The surface this nanobody covers on its target, a haloacid dehalogenase, centres on a loop bearing two adjacent tyrosines. Around it lie the target's N-terminal segment, an aspartate on a neighbouring loop and the C-terminal helix.

Target sequence: MTIRAILLDIGGVILLFDQAQYERDAQHGPVIPDFKRYERLNEAFVHFVRQLRPYYQTATICNGGSREALNRKFRLNELVDLMVFDEEEGISKPDARIYQRTLLRLEVQAEEAIFVDDKECNVEAARQLGLHAIHFRDTEQAISSIQALLSLST

Starting nanobody sequence: ELQLVESGGGLVQAGGSLTVSCAASGFTSFILGIGWSRQAPGKERELVAMIGFLGIATYADTVEGRFTISRDNAKNTLYLQMNSLKPEDTAMYYCVAKVRKKTGRKVTDRDYWGQGTQVTVSG

In silico complex, binder last:
């Protein structure tokens, strides 16, 4: 087993919801929900991804995001080698074609890739294609799961 | 170019302990993992223990609980502590490093091997 690439969801993995700030704002009167205002970098996970980048190809597969907005606000183009967006591709997770297209662009086989997503259906679709899929539940769990796979790959 | 030199092999009685060492020189920043492989007479090489760049050690089932891999970063030296040795542990023990080079998005791997050190377990 040889791992060459790490494919990541953005929402719920790289970006987390800032519950504390949302609750503080709610205490000061009516809040019109704009959940994008409360998106924050998952700093521990981002730090880990930066440690991997010299050794592994890194990519994102994002449903519903904007390349321009995410790069302007969070500079995600500086975090990963490749960003894939469903709106640009015309196909979305969990459709097999978005995973296969990403693998083709990275020039890796499914069995050489780890995929991380907080949605179980997206995880299962990747697993069916032969990717090593991890269901993101929390940051520490996700990092430990990735480290275990990378240690077996060495 | 990376060079690996093993030492510390020898003859030991069954149930005994032995530590083998691997001195690394010409080191590059692209070592993905470094570890130990062994080859007994008439058998294929077996990966025994590996430690990756993240510091996590892994072991073959045949040695887990008996062998411990460690490194001394100050000396650029990798160790394999072997306890509760059995005659079936008799082999040539090789230090092996997997070097990964990433150029843009392209990733290529290259293995470097030492010359080996003989471990013989009698009894």
């Amino acid at each position: 087993m040889t791992i060459r690439a790490i494919l990541l969801d953005i929402g719920g993995v790289i970006l987390l919801f800032d519950q504390a700030q949302y609750e503080r704002d709610a205490q000061h009167g009516p809040v019109i929900p704009d959940f994008k205002r409360y998106e924050r970098l998952n700093e521990a996970f981002v730090h880990f991804v930066r440690q991997l980048r010299p050794y592994y190809q890194t990519a994102t597969i994002c449903n519903g995001g904007s390349r321009e907005a995410l790069n302007r606000k969070f500079r995600l183009n500086e975090l990963v080698d490749l960003m894939v967006f469903d709106e640009e591709e015309g196909i979305s997770k969990p459709d097999a074609r978005i995973y296969q297209r990403t693998l083709l662009r990275l020039e890796v086989q499914a069995e050489e890739a780890i995929f991380v997503d907080d949605k179980e259906c997206n995880v299962e679709a990747a697993r069916q294609l032969g990717l090593h899929a991890i269901h993101f539940r929390d940051t520490e769990q996700a990092i430990s799961s990735i480290q275990a796979l990378l240690s077996l790959s060495t | 170019e990376l060079q690996l030199v093993e030492s510390g092999g020898g003859l030991v009685q069954a149930g005994g302990s032995l530590t083998v060492s691997c001195a690394a020189s010409g080191f590059t920043s692209f070592i993905l993992g470094i570890g130990w492989s062994r080859q007994a007479p008439g058998k294929e090489r077996e990966l025994v223990a590996m430690i990756g760049f993240l510091g996590i050690a892994t072991y073959a089932d045949t040695v887990e609980g008996r062998f411990t891999i460690s490194r001394d970063n100050a000396k650029n030296t990798l160790y394999l502590q072997m306890n509760s040795l059995k005659p079936e542990d008799t082999a040539m023990y090789y230090c092996v490093a997997k070097v990964r080079k990433k150029t843009g998005r392209k990733v290529t791997d290259r293995d470097y091997w030492g010359q080996g050190t003989q471990v013989t377990v009698s009894g």

All structures and binding effects here are computed, and none has been tested experimentally. Residues are numbered sequentially along each chain, not by an antibody scheme. Each variant is compared with the parent sequence, meaning the best design so far, and its mutations are carried forward only if it outranks that parent.

The first variant has alanine in place of Val107 in CDR3, and its predicted affinity is severely compromised. Valine makes a backbone hydrogen bond to target Arg4, whereas the variant has no reliable bound model. Alanine could make the same bond, so the loss may reflect a need for side-chain bulk to seat the loop.

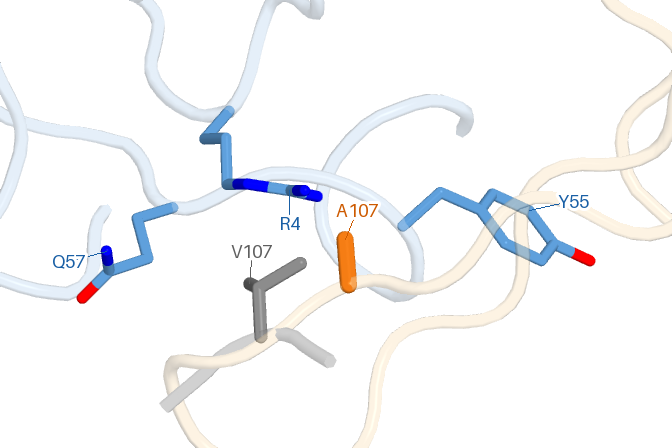
Alanine (orange) in place of Val107 (gray), with target Arg4, Tyr55 and Gln57 (blue). Throughout, dashed lines are the polar contacts of just the one model drawn; the text follows the consensus of the predictions, so the two can differ.

With asparagine in place of Ile56 in CDR2, binding is predicted to be reduced. Isoleucine rests against Gln147 and Ser151 on the target's C-terminal helix. The variant cannot be placed with confidence, perhaps because a polar amide is costlier to shield from water than a hydrocarbon.

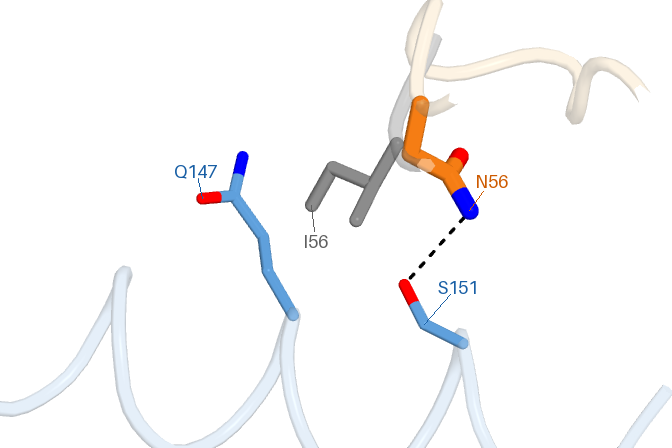
Asparagine in place of Ile56, with target Gln147 and Ser151.

Lysine in place of the same Ile56 is expected to disfavour the interaction. No dependable model shows what replaces the packing on target Gln147 and Ser151. Together with the asparagine result, this suggests that the spot prefers a nonpolar side chain.

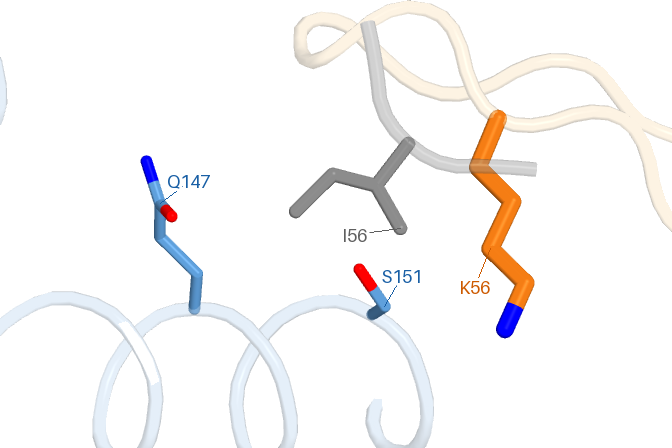
Lysine in place of Ile56, with target Gln147 and Ser151.

Histidine in place of Lys102 in CDR3 is predicted to be highly detrimental to binding. Although close to the positive charge of target Arg53, lysine hydrogen-bonds to the backbone of Arg53 and Tyr56, lies against Pro54 and Tyr56, and forms a salt bridge with Asp81. The variant finds no convincing fit, probably because histidine is shorter and mostly uncharged.

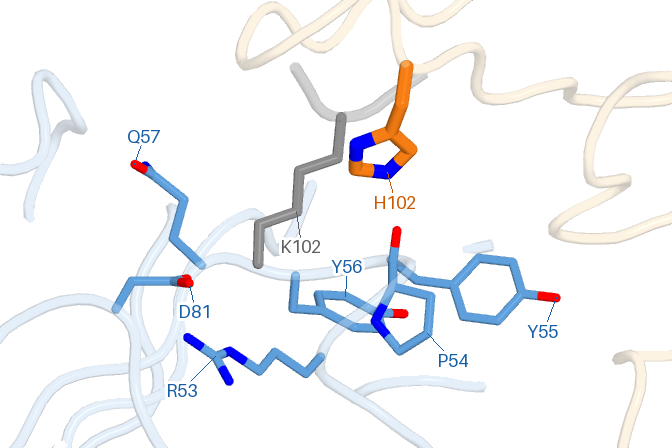
Histidine in place of Lys102, overlaid on the parent's pose, with target Arg53, Pro54, Tyr56 and Asp81.

For glycine in place of Phe30 in CDR1 together with leucine in place of Arg105 in CDR3, predicted affinity is improved. Glycine, like phenylalanine, only grazes target Tyr55. Leucine keeps arginine's backbone hydrogen bond to target Gln57 and its packing against Asp81, while binder Ser29 loses a backbone hydrogen bond to Tyr55. These contacts do not explain the gain, and neither mutation can be credited alone. Both enter the parent sequence.

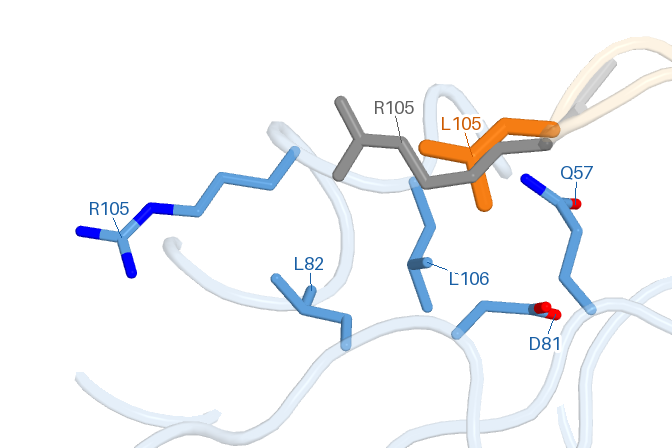
Leucine in place of binder Arg105, with target Gln57, Asp81, Leu82, Arg105 and Leu106.

With tyrosine in place of Lys102, modelled binding is sharply reduced, and no trustworthy complex emerges. Tyrosine has length and a hydrogen-bond donor, but no positive charge for target Asp81. Its rigid ring also seems a poor substitute for a flexible chain that reaches the backbone of target Arg53 and Tyr56.

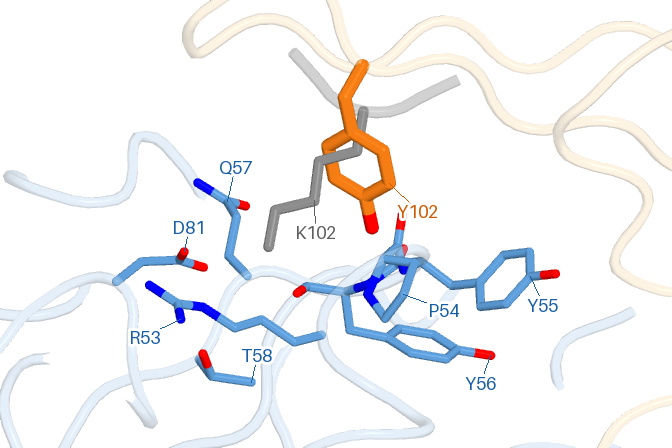
Tyrosine in place of Lys102, overlaid on the parent's pose, with target Arg53, Pro54, Tyr56 and Asp81.

Serine in place of Leu54 in CDR2, combined with lysine in place of Leu105, is expected to disfavour the interaction strongly. In the parent, Leu54 brushes target Phe48, Leu52, Gln147 and Leu150, while Leu105 contacts Gln57 and Asp81. The variant's placement is uncertain. Losing nonpolar surface at either site could be responsible, and the nearby aspartate is evidently not enough for lysine to rescue the pair.

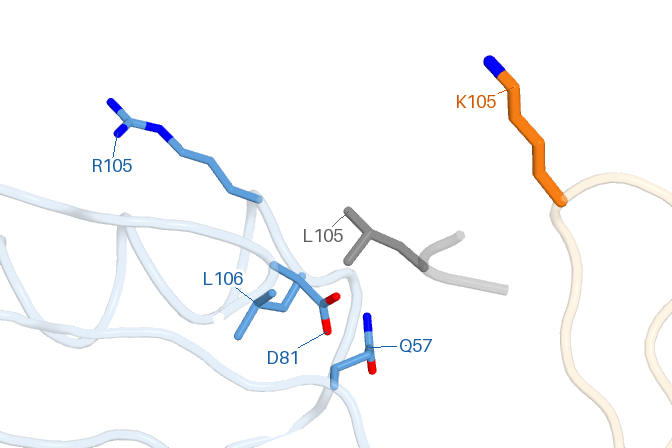
Lysine in place of binder Leu105, overlaid on the parent's pose, with target Gln57, Asp81, Arg105 and Leu106.

Asparagine in place of Gly30 is predicted to be beneficial for binding. Where glycine hardly reaches target Tyr55, asparagine packs against it, although binder Lys102 loses its contact with target Pro54. Better coverage of the tyrosine plausibly outweighs that loss, and Asn30 joins the parent sequence.

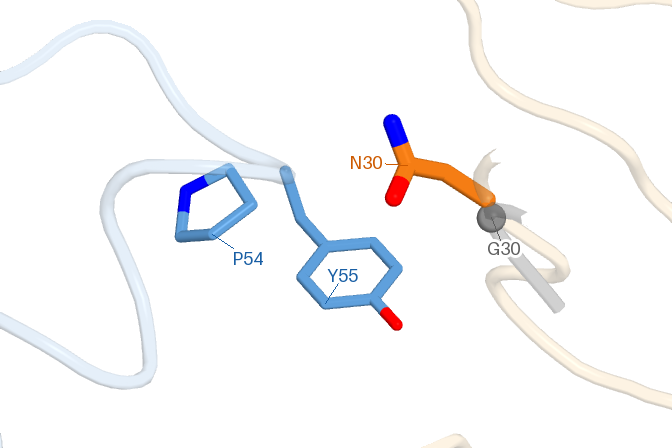
Asparagine in place of Gly30, with target Pro54 and Tyr55.

For asparagine in place of Lys106 in CDR3, computed affinity is compromised. Lysine makes only glancing contact with target Gln57, and asparagine has no consistent partner on the target. So small a change in contacts leaves the result largely unexplained.

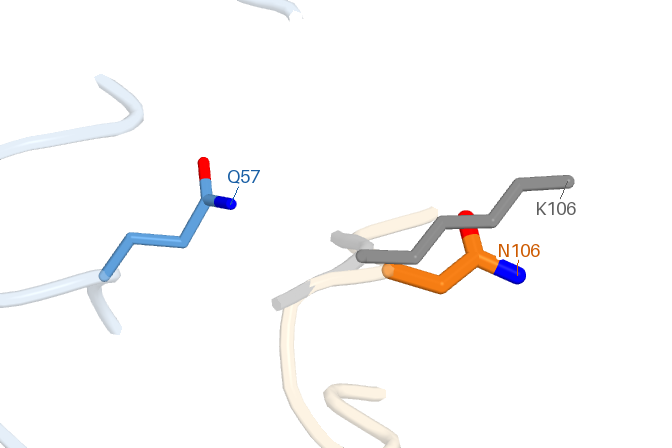
Asparagine in place of Lys106, with target Gln57.

With arginine in place of Thr58 in CDR2, predicted binding is essentially unchanged. Threonine sits against target Ser151, whereas arginine hydrogen-bonds to the backbone of Ser151 and Thr154. The new bonds may only repay the cost of ordering and desolvating a long, charged side chain. The parent keeps threonine.

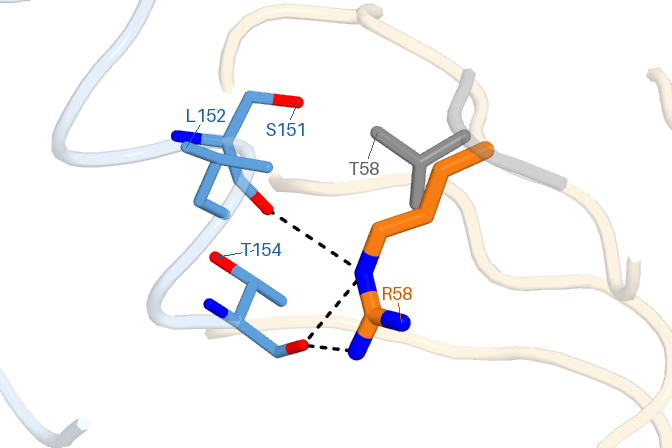
Arginine in place of Thr58, with target Ser151, Leu152 and Thr154.

Phenylalanine in place of Leu32 in CDR1 is expected to disfavour the interaction greatly. Leucine nestles against both Tyr55 and Tyr56 of the target, and the variant yields no credible bound arrangement. An aromatic ring can pair well with tyrosines, but here the space is probably too tight for one.

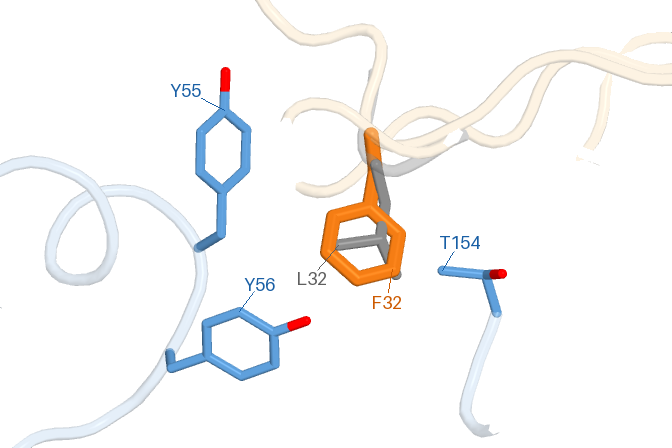
Phenylalanine in place of Leu32, with target Tyr55, Tyr56 and Thr154.

Applied together, methionine in place of Asn30 and isoleucine in place of Leu54 are predicted to be detrimental to binding. Methionine lies against target Tyr55, as asparagine does. Isoleucine settles on target Gln147, where leucine lightly touches Phe48, Leu52, Gln147 and Leu150. A shift away from the nonpolar residues may contribute, but the two mutations cannot be separated.

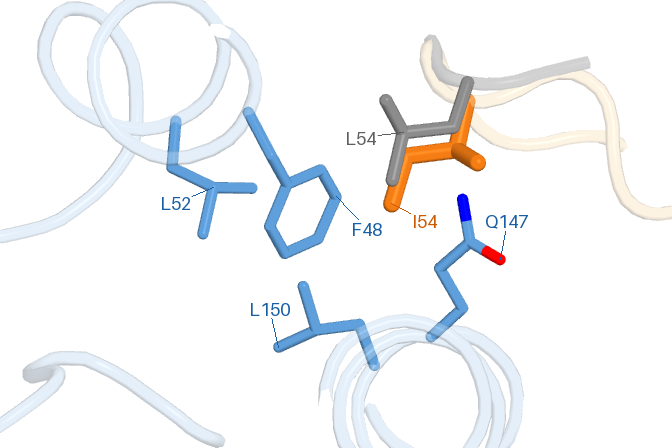
Isoleucine in place of Leu54, with target Phe48, Leu52, Gln147 and Leu150.

For leucine in place of Val107, predicted affinity is improved. In this parent, valine makes the backbone hydrogen bond to target Arg4 and also packs against Gln57. Leucine keeps both contacts and adds packing on Arg4. Nearby, binder Lys102 regains target Pro54 and binder Leu105 now leans on Gln57, suggesting that one extra carbon seats CDR3 more snugly. Leu107 is carried forward.

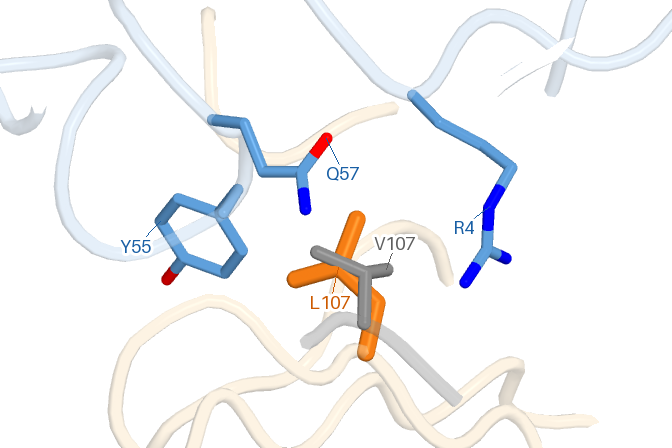
Leucine in place of Val107, with target Arg4, Tyr55 and Gln57.

With isoleucine in place of Arg100 and aspartate in place of Lys102, both in CDR3, modelled binding is greatly reduced. Arginine hydrogen-bonds to the backbone of target Ile3 and Tyr55 and lies against Tyr55, despite the like charge of Arg4 nearby. The variant has no reliable pose, but chemistry suggests two problems: isoleucine's side chain cannot donate those bonds, and aspartate would turn lysine's salt bridge with target Asp81 into a repulsion.

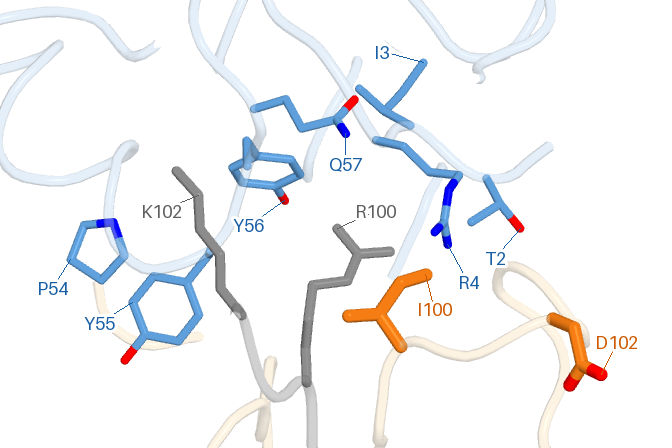
Isoleucine in place of Arg100 and aspartate in place of Lys102, overlaid on the parent's pose, with target Ile3, Arg4, Tyr55 and Tyr56.

Asparagine in place of Met50 with tryptophan in place of Leu54, both in CDR2, is expected to disfavour the interaction. Position 50 trades packing on target Thr154 for a hydrogen bond to it. Tryptophan keeps leucine's contact with target Phe48 and spreads onto Gln51, Leu52 and Gln147. Binder Ile56 gains packing on target Ser151, but binder Phe53 and Leu105 lose theirs on Tyr56 and Gln57, respectively. The pair may gain contacts at the edge by disturbing the fit at the centre.

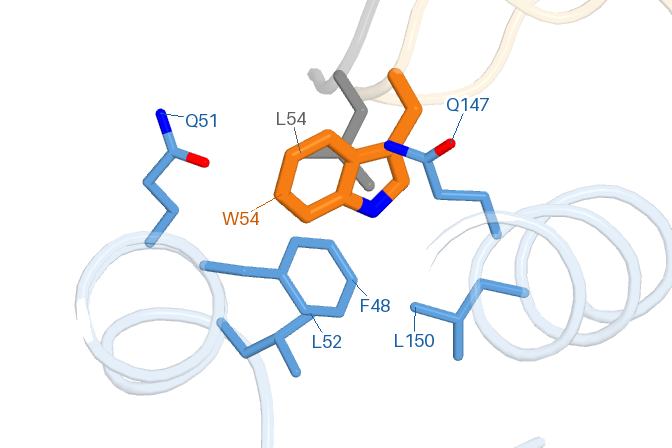
Tryptophan in place of Leu54, with target Phe48, Gln51, Leu52, Gln147 and Leu150.

Valine in place of Ile31 in CDR1, together with phenylalanine in place of Leu107, is predicted to be highly detrimental to binding. Position 31 only skims target Tyr55 in either form. Phenylalanine extends leucine's packing on target Arg4 and Gln57 to Tyr55 and Tyr56, but the backbone hydrogen bond to Arg4 disappears. The ring may push the loop out of register, though a contribution from valine cannot be excluded.

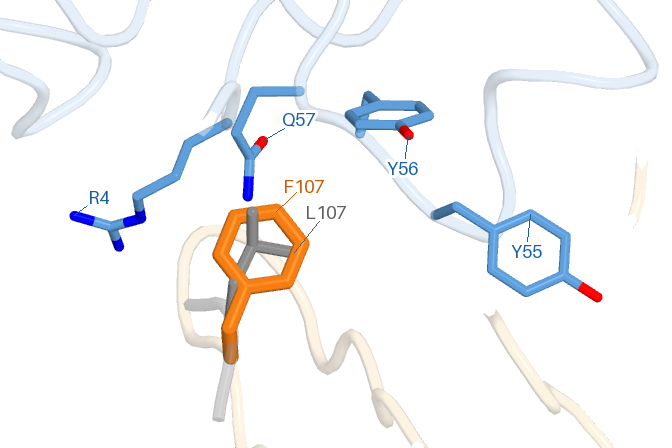
Phenylalanine in place of Leu107, with target Arg4, Tyr55, Tyr56 and Gln57.

For glycine in place of Lys98 in CDR3, computed affinity is compromised. Lysine only just reaches target Thr154, and glycine makes no lasting contact. That difference explains little, but glycine may loosen the base of the loop.

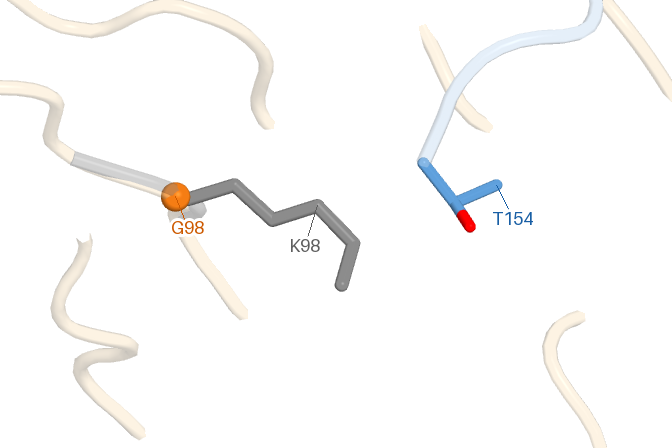
Glycine in place of Lys98, with target Thr154.

The best design overall differs from the start by asparagine in place of Phe30, leucine in place of Arg105 and leucine in place of Val107. Its predicted binding is far better than that of the starting nanobody, and its interface is modelled with moderate confidence.

Final nanobody sequence: ELQLVESGGGLVQAGGSLTVSCAASGFTSNILGIGWSRQAPGKERELVAMIGFLGIATYADTVEGRFTISRDNAKNTLYLQMNSLKPEDTAMYYCVAKVRKKTGLKLTDRDYWGQGTQVTVSG

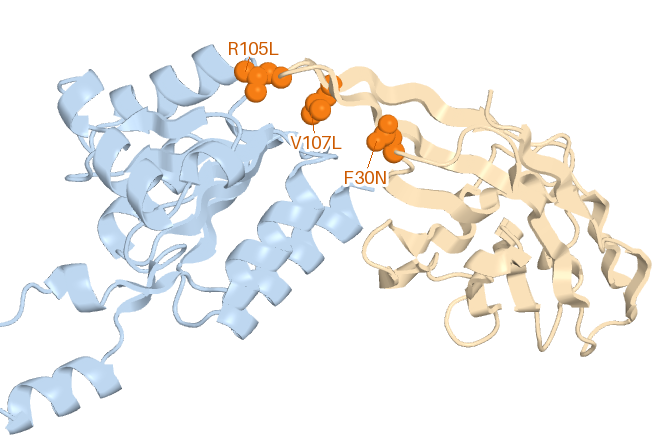
The final complex, with the target pale blue, the binder pale orange and the side chains that differ from the start as orange spheres.

The predictions favour a binder whose CDR3 grips the target's backbone. Lys102 supplies a long, positive side chain that reaches both the tyrosine loop and Asp81. Arg100 also bonds to target backbone, although no variant tests it alone. Binder positions 105 and 107 hydrogen-bond through their own backbones to target Gln57 and Arg4, and leucine suits both, with the clearer evidence at 107.

Around that grip, the models favour nonpolar packing of the right size: binder Leu32 and Phe53 on target Tyr55 and Tyr56, Leu54 on Phe48, Ile56 on Gln147 and Met50 on Thr154. Asparagine is preferred to glycine at 30, position 58 accepts threonine or arginine, and Lys98 and Lys106 are worth keeping despite their sparse contacts. The predictions argue against rings at 102, polar residues at 56, alanine at 107 and phenylalanine at 32. Paired mutations also suggest avoiding a negative charge at 102 and large aromatics at 54 or 107, even where those rings touch more of the target.